User: The target is a phage tail assembly protein from the Rhizobium/Agrobacterium group, possibly a single domain of it: MPDIDFSDYEPLADGASSADHAGDAAGPRIEALEPTAGERSYVLLAPRRVDGEPLRRITLRALTQQDLDDVANGEIASRRLLLCRLAGLHPDIIRSLIWPDSEAIHQMFIDMLPDFLKD
The starting antibody Fv is: VH: EVQLQQSGAELVRPGALVKLSCKASGFDLIYFSIHWVKQRPEQGLEWIGRIFAPLDSTIYDPKFQGKASITADTSSNTAYLQLSSLTSEDTAVYYCARAVLQGDAWSFDYWGQGTSVTVSS VL: DIQMTQSPASLSVSVGETVTITCRASENIDDDLAWYQQKQGKSPQLLVYAASNLADGVPSRFSGSGSGTQYSLKINSLQSEDFGNYYCQHDGWRGKITFGGGTKLEIK

Predicted complex (target, then binder):
Amino acid sequence: MPDIDFSDYEPLADGASSADHAGDAAGPRIEALEPTAGERSYVLLAPRRVDGEPLRRITLRALTQQDLDDVANGEIASRRLLLCRLAGLHPDIIRSLIWPDSEAIHQMFIDMLPDFLKD
Amino acid sequence: EVQLQQSGAELVRPGALVKLSCKASGFDLIYFSIHWVKQRPEQGLEWIGRIFAPLDSTIYDPKFQGKASITADTSSNTAYLQLSSLTSEDTAVYYCARAVLQGDAWSFDYWGQGTSVTVSS
Amino acid sequence: DIQMTQSPASLSVSVGETVTITCRASENIDDDLAWYQQKQGKSPQLLVYAASNLADGVPSRFSGSGSGTQYSLKINSLQSEDFGNYYCQHDGWRGKITFGGGTKLEIK
């Protein structure tokens, strides 16, 4: 396969400095133009209160290539951890859900997974 | 008491279609996925697929794509397995089972009694 | 997809013996493994979930163990009612269920 060479890459003009990696080599600054694309939502039967704020809906963002790479390299070792990452929620929050809400969230998550993940 | 009551034995001819039922009592199908499992005579267990009715979500083993169709009727609390284009290889006992998520894994805590399907000319 | 290889395929043993049944996965399955018992002419029954947790009502002579790619079901002091077939089960990332090939446990 041909190598892809990024050595002469230039960031787009909208690259305002927002890098979390202060002091290291800059990569491109990337933003989602359609941040809700591919996401799925579920309204909880039994809402929770998390750190004083109501949680009534769980939204799973679309998977990215980085998510899949992290599964492949072992950084994300379980379905529960990947689910939590897509939800942006601490695992304790998922464990706090009543059973019907937990089942629905996990089934929704599975429906979002690509066909090439090993079963 | 949780129970899965399956429909009675079927004797059918090759090329026919059969629809098996699995009636749940003691729980609602809106809270659990229902799975179907095939067991040929003196053979092991083969997973066919499952339905999670609230999301209208079905998953099938590739071997059963086009052979099996899984549906549910939440008003009667009943799941169904339809098998089409029957051959002698479809002769088996068919089980339904309820799945429960404990930790990060689904397992089958309750099973139906099984339905025998015999495909004979 | 992930394959589950169960061994041995059959055992002939006496009451009172200790037996071990093994299930090997082709890849790390992170304890997503269950064990079932199926007695002659009956439906399967859950014995162990999440590799090592005994299901309600299962006698303590049963235990599950293992991690990664290798898992075992152990039956201490075998009883006459323990004869039958045993299956391991894994659920994959996309929800596909895979059973091991089974182990037939026969009375000697």
């Amino acid at each position: 396969m041909p190598d892809i060479d990024f050595s002469d890459y230039e960031p787009l003009a909208d690259g305002a400095s927002s890098a979390d990696h202060a002091g290291d080599a800059a990569g491109p600054r990337i933003e989602a133009l359609e941040p809700t694309a591919g996401e799925r939502s579920y309204v909880l039967l039994a809402p929770r209160r998390v750190d004083g704020e109501p949680l009534r809906r769980i939204t799973l963002r679309a998977l990215t290539q980085q998510d899949l790479d992290d599964v492949a390299n072992g950084e994300i070792a379980s379905r529960r951890l990947l689910l939590c990452r897509l939800a942006g929620l601490h695992p304790d929050i998922i464990r706090s859900l009543i059973w019907p809400d937990s089942e629905a969230i996990h089934q929704m998550f599975i429906d979002m997974l690509p066909d090439f993940l090993k079963d | 008491e949780v129970q899965l009551q399956q429909s009675g034995a079927e004797l059918v001819r090759p090329g026919a279609l059969v629809k098996l039922s699995c009636k749940a009592s003691g729980f609602d199908l809106i809270y659990f996925s229902i799975h179907w499992v095939k067991q040929r005579p003196e053979q092991g267990l083969e997973w066919i697929g499952r339905i999670f009715a609230p999301l209208d979500s079905t998953i099938y083993d590739p071997k059963f794509q086009g052979k099996a169709s899984i549906t549910a009727d939440t008003s009667s609390n009943t799941a169904y397995l339809q098998l089409s284009s029957l051959t002698s290889e479809d002769t088996a006992v068919y089980y339904c089972a309820r799945a429960v998520l404990q930790g990060d894994a689904w397992s089958f805590d309750y099973w139906g009694q099984g339905t025998s399907v015999t495909v004979s000319s | 997809d992930i394959q589950m290889t169960q061994s041995p395929a059959s055992l002939s043993v006496s009451v009172g013996e200790t037996v071990t049944i093994t299930c090997r996965a082709s890849e790390n399955i992170d304890d997503d493994l269950a064990w079932y018992q199926q007695k002659q002419g009956k439906s399967p029954q859950l014995l162990v979930y999440a590799a090592s947790n005994l299901a309600d009502g299962v006698p303590s002579r049963f235990s599950g163990s293992g991690s990664g790619t290798q898992y075992s079901l152990k039956i201490n002091s075998l009883q006459s009612e323990d004869f039958g077939n045993y299956y391991c089960q894994h659920d994959g990332w996309r929800g596909k269920i895979t059973f091991g090939g089974g182990t037939k446990l026969e009375i000697k």
Where does it sit?

Advisor: Numbering each chain sequentially, the heavy-chain loops lie along the target's helical stretch from W99 to D111. Light-chain CDR-L3 meets the target's tail, ending at D119, and both CDR3 loops reach target R79. All structures and outcomes here are computed, and none has been checked by experiment.

User: What does heavy-chain I30→R do?

Advisor: It gives a predicted gain and becomes the baseline. Neither residue keeps a steady contact with the target from this CDR-H1 position, so the contacts do not explain the result.

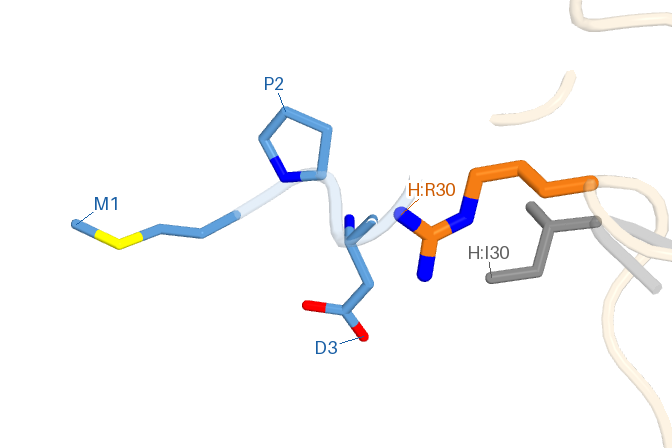
Heavy-chain I30→R with target M1, P2 and D3, showing the old side chain in gray, the new one in orange and the target in blue. Only one of the repeated predictions is pictured each time, with dashes for its possible hydrogen bonds; some don't hold up in repeat predictions, and the text doesn't count them.

User: How about heavy-chain I59→M and W106→Y with light-chain R94→S and K96→R?

Advisor: The set is expected to help, and it carries forward. In CDR-H3, heavy-chain Y106 covers less surface than tryptophan but hydrogen-bonds to target Q107 as well as E103. Light-chain S94 gives up arginine's broader reach and hydrogen-bonds to target D119 and the D115 backbone, a role that suits a small hydroxyl. Light-chain R96 stays against D119 without the old backbone bond, and heavy-chain M59 has no lasting contact. No one mutation can take the credit.

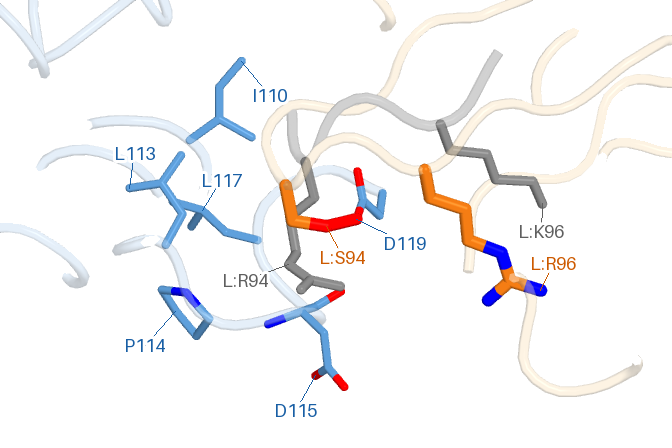
Light-chain R94→S and K96→R with target I110, L113, D115, L117 and D119.

User: And heavy-chain F32→I, L55→S and L101→V with light-chain S94→V?

Advisor: A large predicted loss, with no reliable placement on the target. In the baseline, heavy-chain F32 rests against target W99, L55 against Q107 and M108, and L101 against H106. All become smaller, while light-chain V94 lacks serine's hydroxyl. Lost packing, lost hydrogen bonds or both may be responsible.

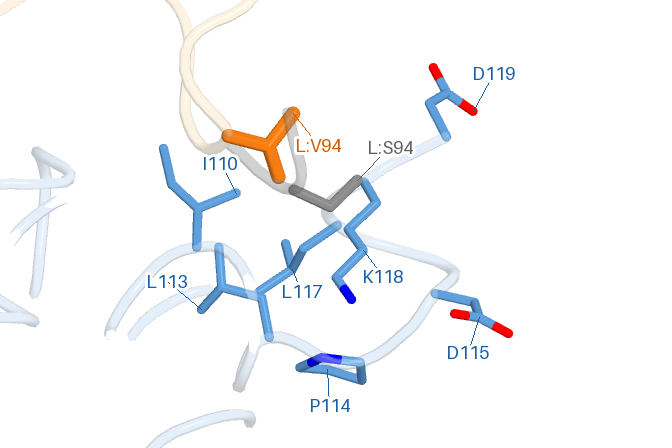
Light-chain S94→V with target D115, L117, K118 and D119.

User: What about heavy-chain D104→E with light-chain G92→Q?

Advisor: This pair is expected to hurt badly, and its position on the target is uncertain. Heavy-chain D104 hydrogen-bonds to the backbone of target R79 and R80, while the light-chain G92 backbone bonds to R79. A longer acid may overshoot, or glutamine may crowd the space glycine leaves.

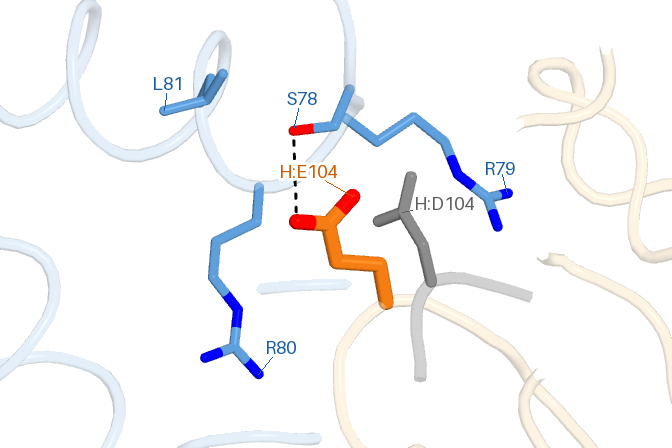
Heavy-chain D104→E with target S78, R79, R80 and L81.

User: What happens with heavy-chain Y106→L alone?

Advisor: The predicted loss is large, and no dependable complex emerges. Tyrosine lies against target E103 and I110 and hydrogen-bonds to E103 and Q107. The earlier tryptophan also offers a ring and a polar group, whereas leucine has neither, suggesting that hydrophobicity alone is insufficient here.

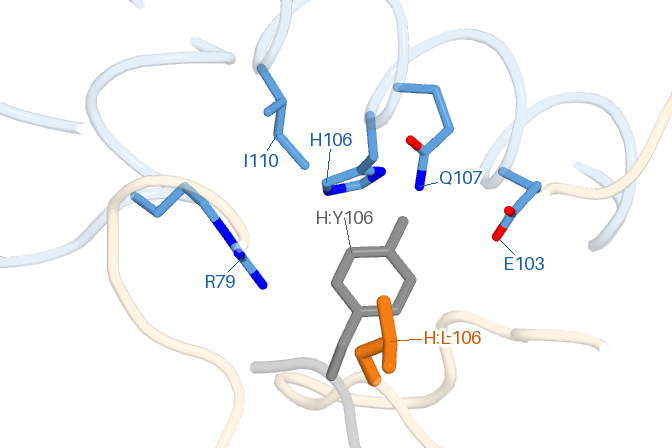
Heavy-chain Y106→L with target R79, E103, H106, Q107 and I110.

User: Take heavy-chain L55→M and S57→F with light-chain D91→Y and G92→A.

Advisor: Together they are expected to hurt severely, leaving the binding arrangement unresolved. The variant removes the heavy-chain S57 hydroxyl that bonds to target D111 and the light-chain D91 charge that pairs with R79. It also alters heavy-chain L55, against target M108, and adds a methyl at light-chain 92, beside R79. The individual effects cannot be separated.

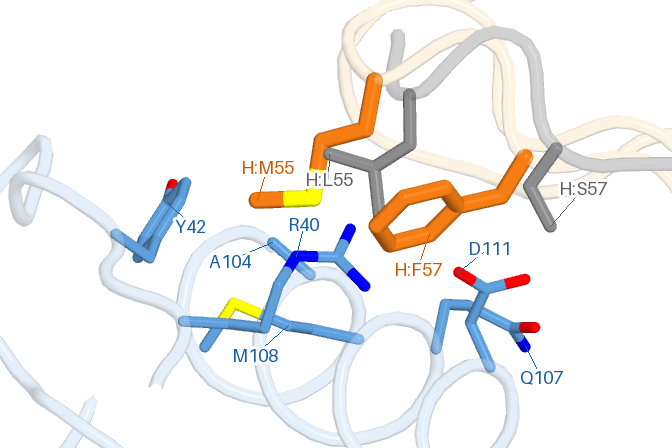
Heavy-chain L55→M and S57→F with target A104, Q107, M108 and D111.

User: How does light-chain W93→L fare?

Advisor: It brings a large predicted loss. Tryptophan spans target V71, A77, S78, R79, L82, L117 and K118, and its backbone bonds to the tail. Leucine retains R79 and touches F109, but loses the rest. It appears too small to bridge these parts of the target.

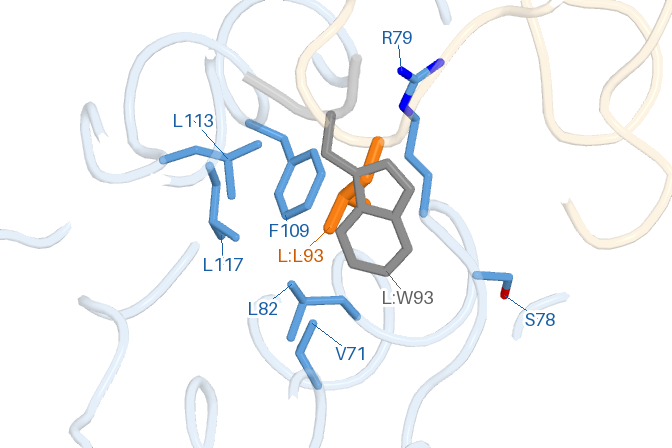
Light-chain W93→L with target V71, R79, L82, F109 and L117.

User: And light-chain G95→W?

Advisor: This is expected to hurt greatly, and the antibody finds no convincing placement. Glycine only grazes target R79, I110 and D119. There may be no room for an indole, or CDR-L3 may need glycine's backbone flexibility.

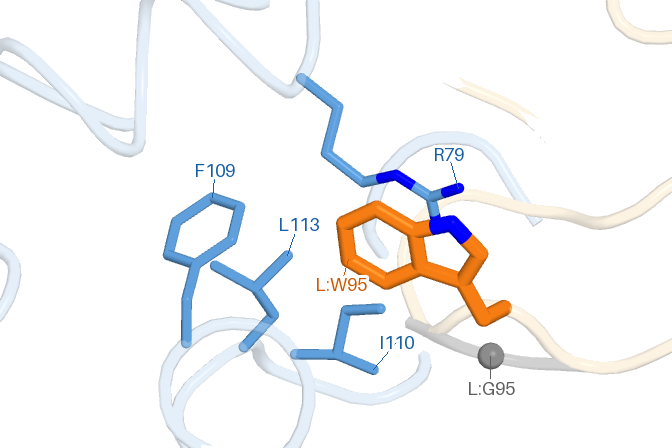
Light-chain G95→W, laid onto the baseline's pose, with target R79, F109, I110 and L113.

User: What of heavy-chain Y31→H, R50→Y and Y106→R with light-chain S94→I?

Advisor: The outcome is a large predicted loss. Heavy-chain H31 still meets target P100, but Y50 trades the D111 salt bridge for a hydrogen bond to Q107, and R106 merely brushes Q107 and I110. Light-chain I94 contacts target L113, L117 and K118 instead of bonding to D115 and D119. The new contacts seem a poor exchange for the polar ones lost.

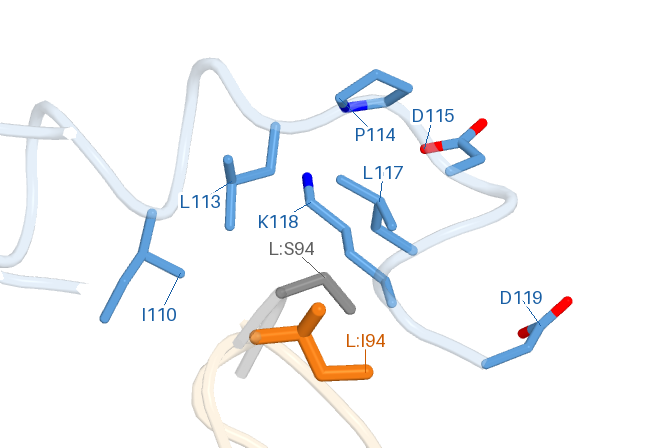
Light-chain S94→I with target L113, D115, L117, K118 and D119.

User: What does light-chain W93→Q do?

Advisor: Glutamine is expected to hurt heavily, with no trustworthy docked structure. It is flexible and polar where tryptophan presents a broad face to target V71, L82 and L117. Taken with the leucine variant, this suggests a need for a large aromatic ring.

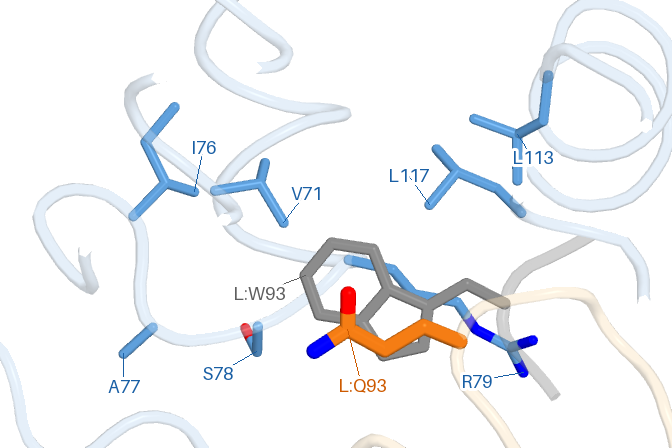
Light-chain W93→Q with target V71, A77, S78, R79 and L117.

User: Consider heavy-chain F32→W, S57→G and L101→K with light-chain S94→G.

Advisor: They produce a large predicted loss, and the complex cannot be modelled reliably. The glycines remove hydroxyls that bond to target D111 and the tail. Heavy-chain W32 adds bulk beside target W99, and K101 puts a charge where leucine meets H106. Any of these could contribute.

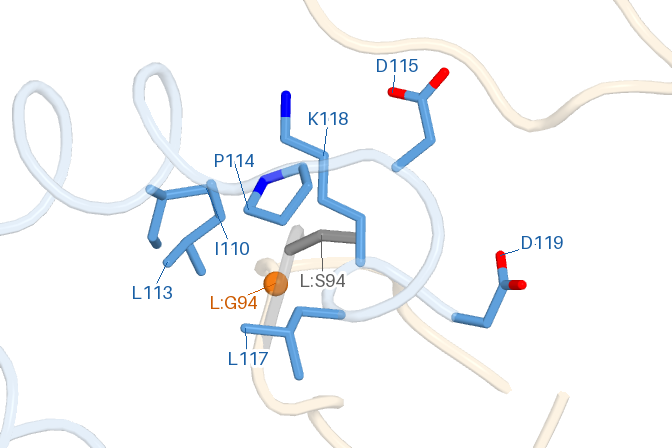
Light-chain S94→G with target D115, L117, K118 and D119.

User: How about heavy-chain R30→I, G103→E and A105→V with light-chain S94→R?

Advisor: This variant is expected to hurt. Heavy-chain E103 loses glycine's backbone bond to target R80, while V105, like alanine, only skims R79. Light-chain R94 forms a salt bridge with target D115 but lacks serine's side-chain bond to D119. Heavy-chain I30 remains out of steady contact, though it reverses an earlier predicted gain, so the cost may be shared.

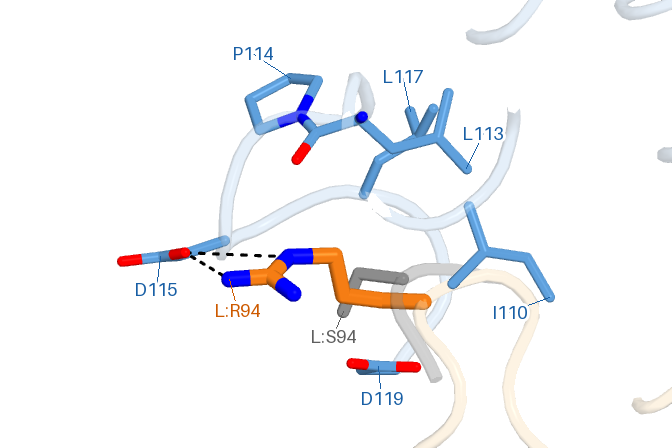
Light-chain S94→R with target L113, P114, D115 and D119.

User: And light-chain D32→Y?

Advisor: A predicted gain, making this the new baseline. The CDR-L1 aspartate has no stable contact, whereas tyrosine lies against target R79 and hydrogen-bonds to its backbone. Heavy-chain D104 also gains a salt bridge with target R80. The longer aromatic side chain probably helps by enclosing R79 more fully.

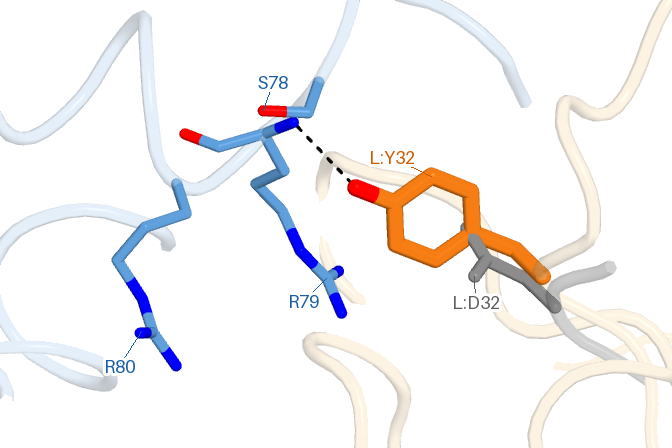
Light-chain D32→Y with target S78, R79 and R80.

User: What about heavy-chain A53→P and P54→K?

Advisor: The pair is expected to help and is kept. Neither original CDR-H2 residue holds a contact, nor does P53, but K54 reaches target Y42. Heavy-chain Y31 gains contact with target L45, and F32 and the L101 backbone with E103, while Y106 loses its bonds to E103 and Q107. Moving the proline may reshape the loop and shift its neighbors.

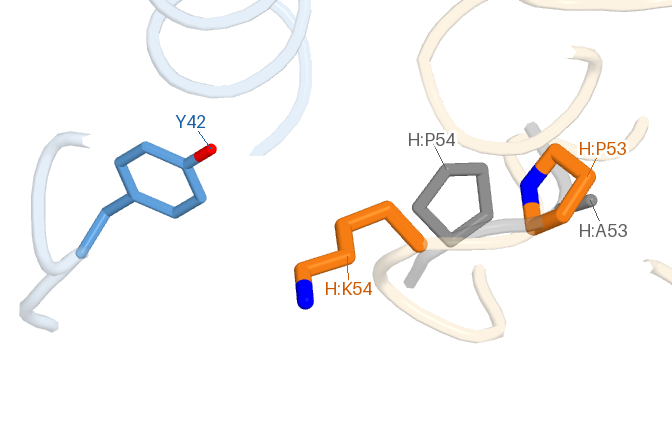
Heavy-chain A53→P and P54→K with target Y42.

User: What comes of heavy-chain Y31→F and S57→A?

Advisor: Removing these hydroxyls gives a large predicted loss. Heavy-chain F31 keeps target L45 and P100, but A57 cannot hydrogen-bond to D111. The heavy-chain R50 salt bridge to D111 and the K54 contact with Y42 also disappear, although Y106 regains its hydrogen bonds. Losing the hold on D111 is a plausible cause, but neither mutation is isolated.

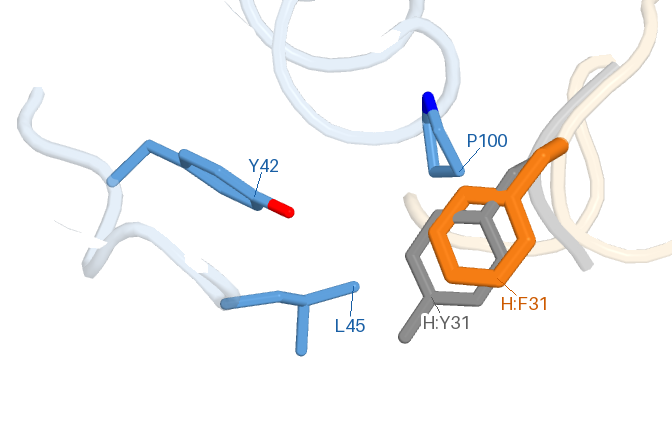
Heavy-chain Y31→F with target Y42, L45 and P100.

User: Which design is best overall?

Advisor: The one carrying heavy-chain I30→R, A53→P, P54→K, I59→M and W106→Y with light-chain D32→Y, R94→S and K96→R. It shows a large predicted gain over the start, with a confidently modelled interface.

Its sequence is: VH: EVQLQQSGAELVRPGALVKLSCKASGFDLRYFSIHWVKQRPEQGLEWIGRIFPKLDSTMYDPKFQGKASITADTSSNTAYLQLSSLTSEDTAVYYCARAVLQGDAYSFDYWGQGTSVTVSS VL: DIQMTQSPASLSVSVGETVTITCRASENIDDYLAWYQQKQGKSPQLLVYAASNLADGVPSRFSGSGSGTQYSLKINSLQSEDFGNYYCQHDGWSGRITFGGGTKLEIK

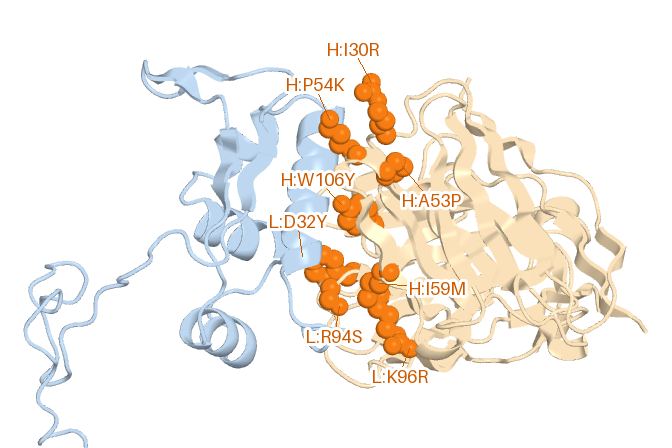
The final complex, with the target in pale blue, the binder in pale orange and side chains that differ from the start as orange spheres.

User: So what does this target want from a binder?

Advisor: The predictions favor surrounding target R79 and R80 with aromatic and acidic groups: light-chain Y32 and D91 and heavy-chain D104. Single mutations make the clearest case for tyrosine at light-chain 32, tryptophan at light-chain 93 to bridge the R79 region and the tail, glycine at light-chain 95, and a polar aromatic at heavy-chain 106, beside target I110.

Combined mutations suggest, less firmly, keeping heavy-chain R50 and S57 for target D111, light-chain S94 for D115 and D119, and heavy-chain F32, L55 and L101 as hydrophobic cover along the helix. Heavy-chain R30 and the P53 and K54 pair are also favored, for less certain reasons.

The predictions argue against replacing the ring at light-chain 93 or heavy-chain 106 with a nonaromatic side chain, removing the polar partners of target D111, and adding bulk at light-chain G95 or, more tentatively, light-chain G92 and heavy-chain G103.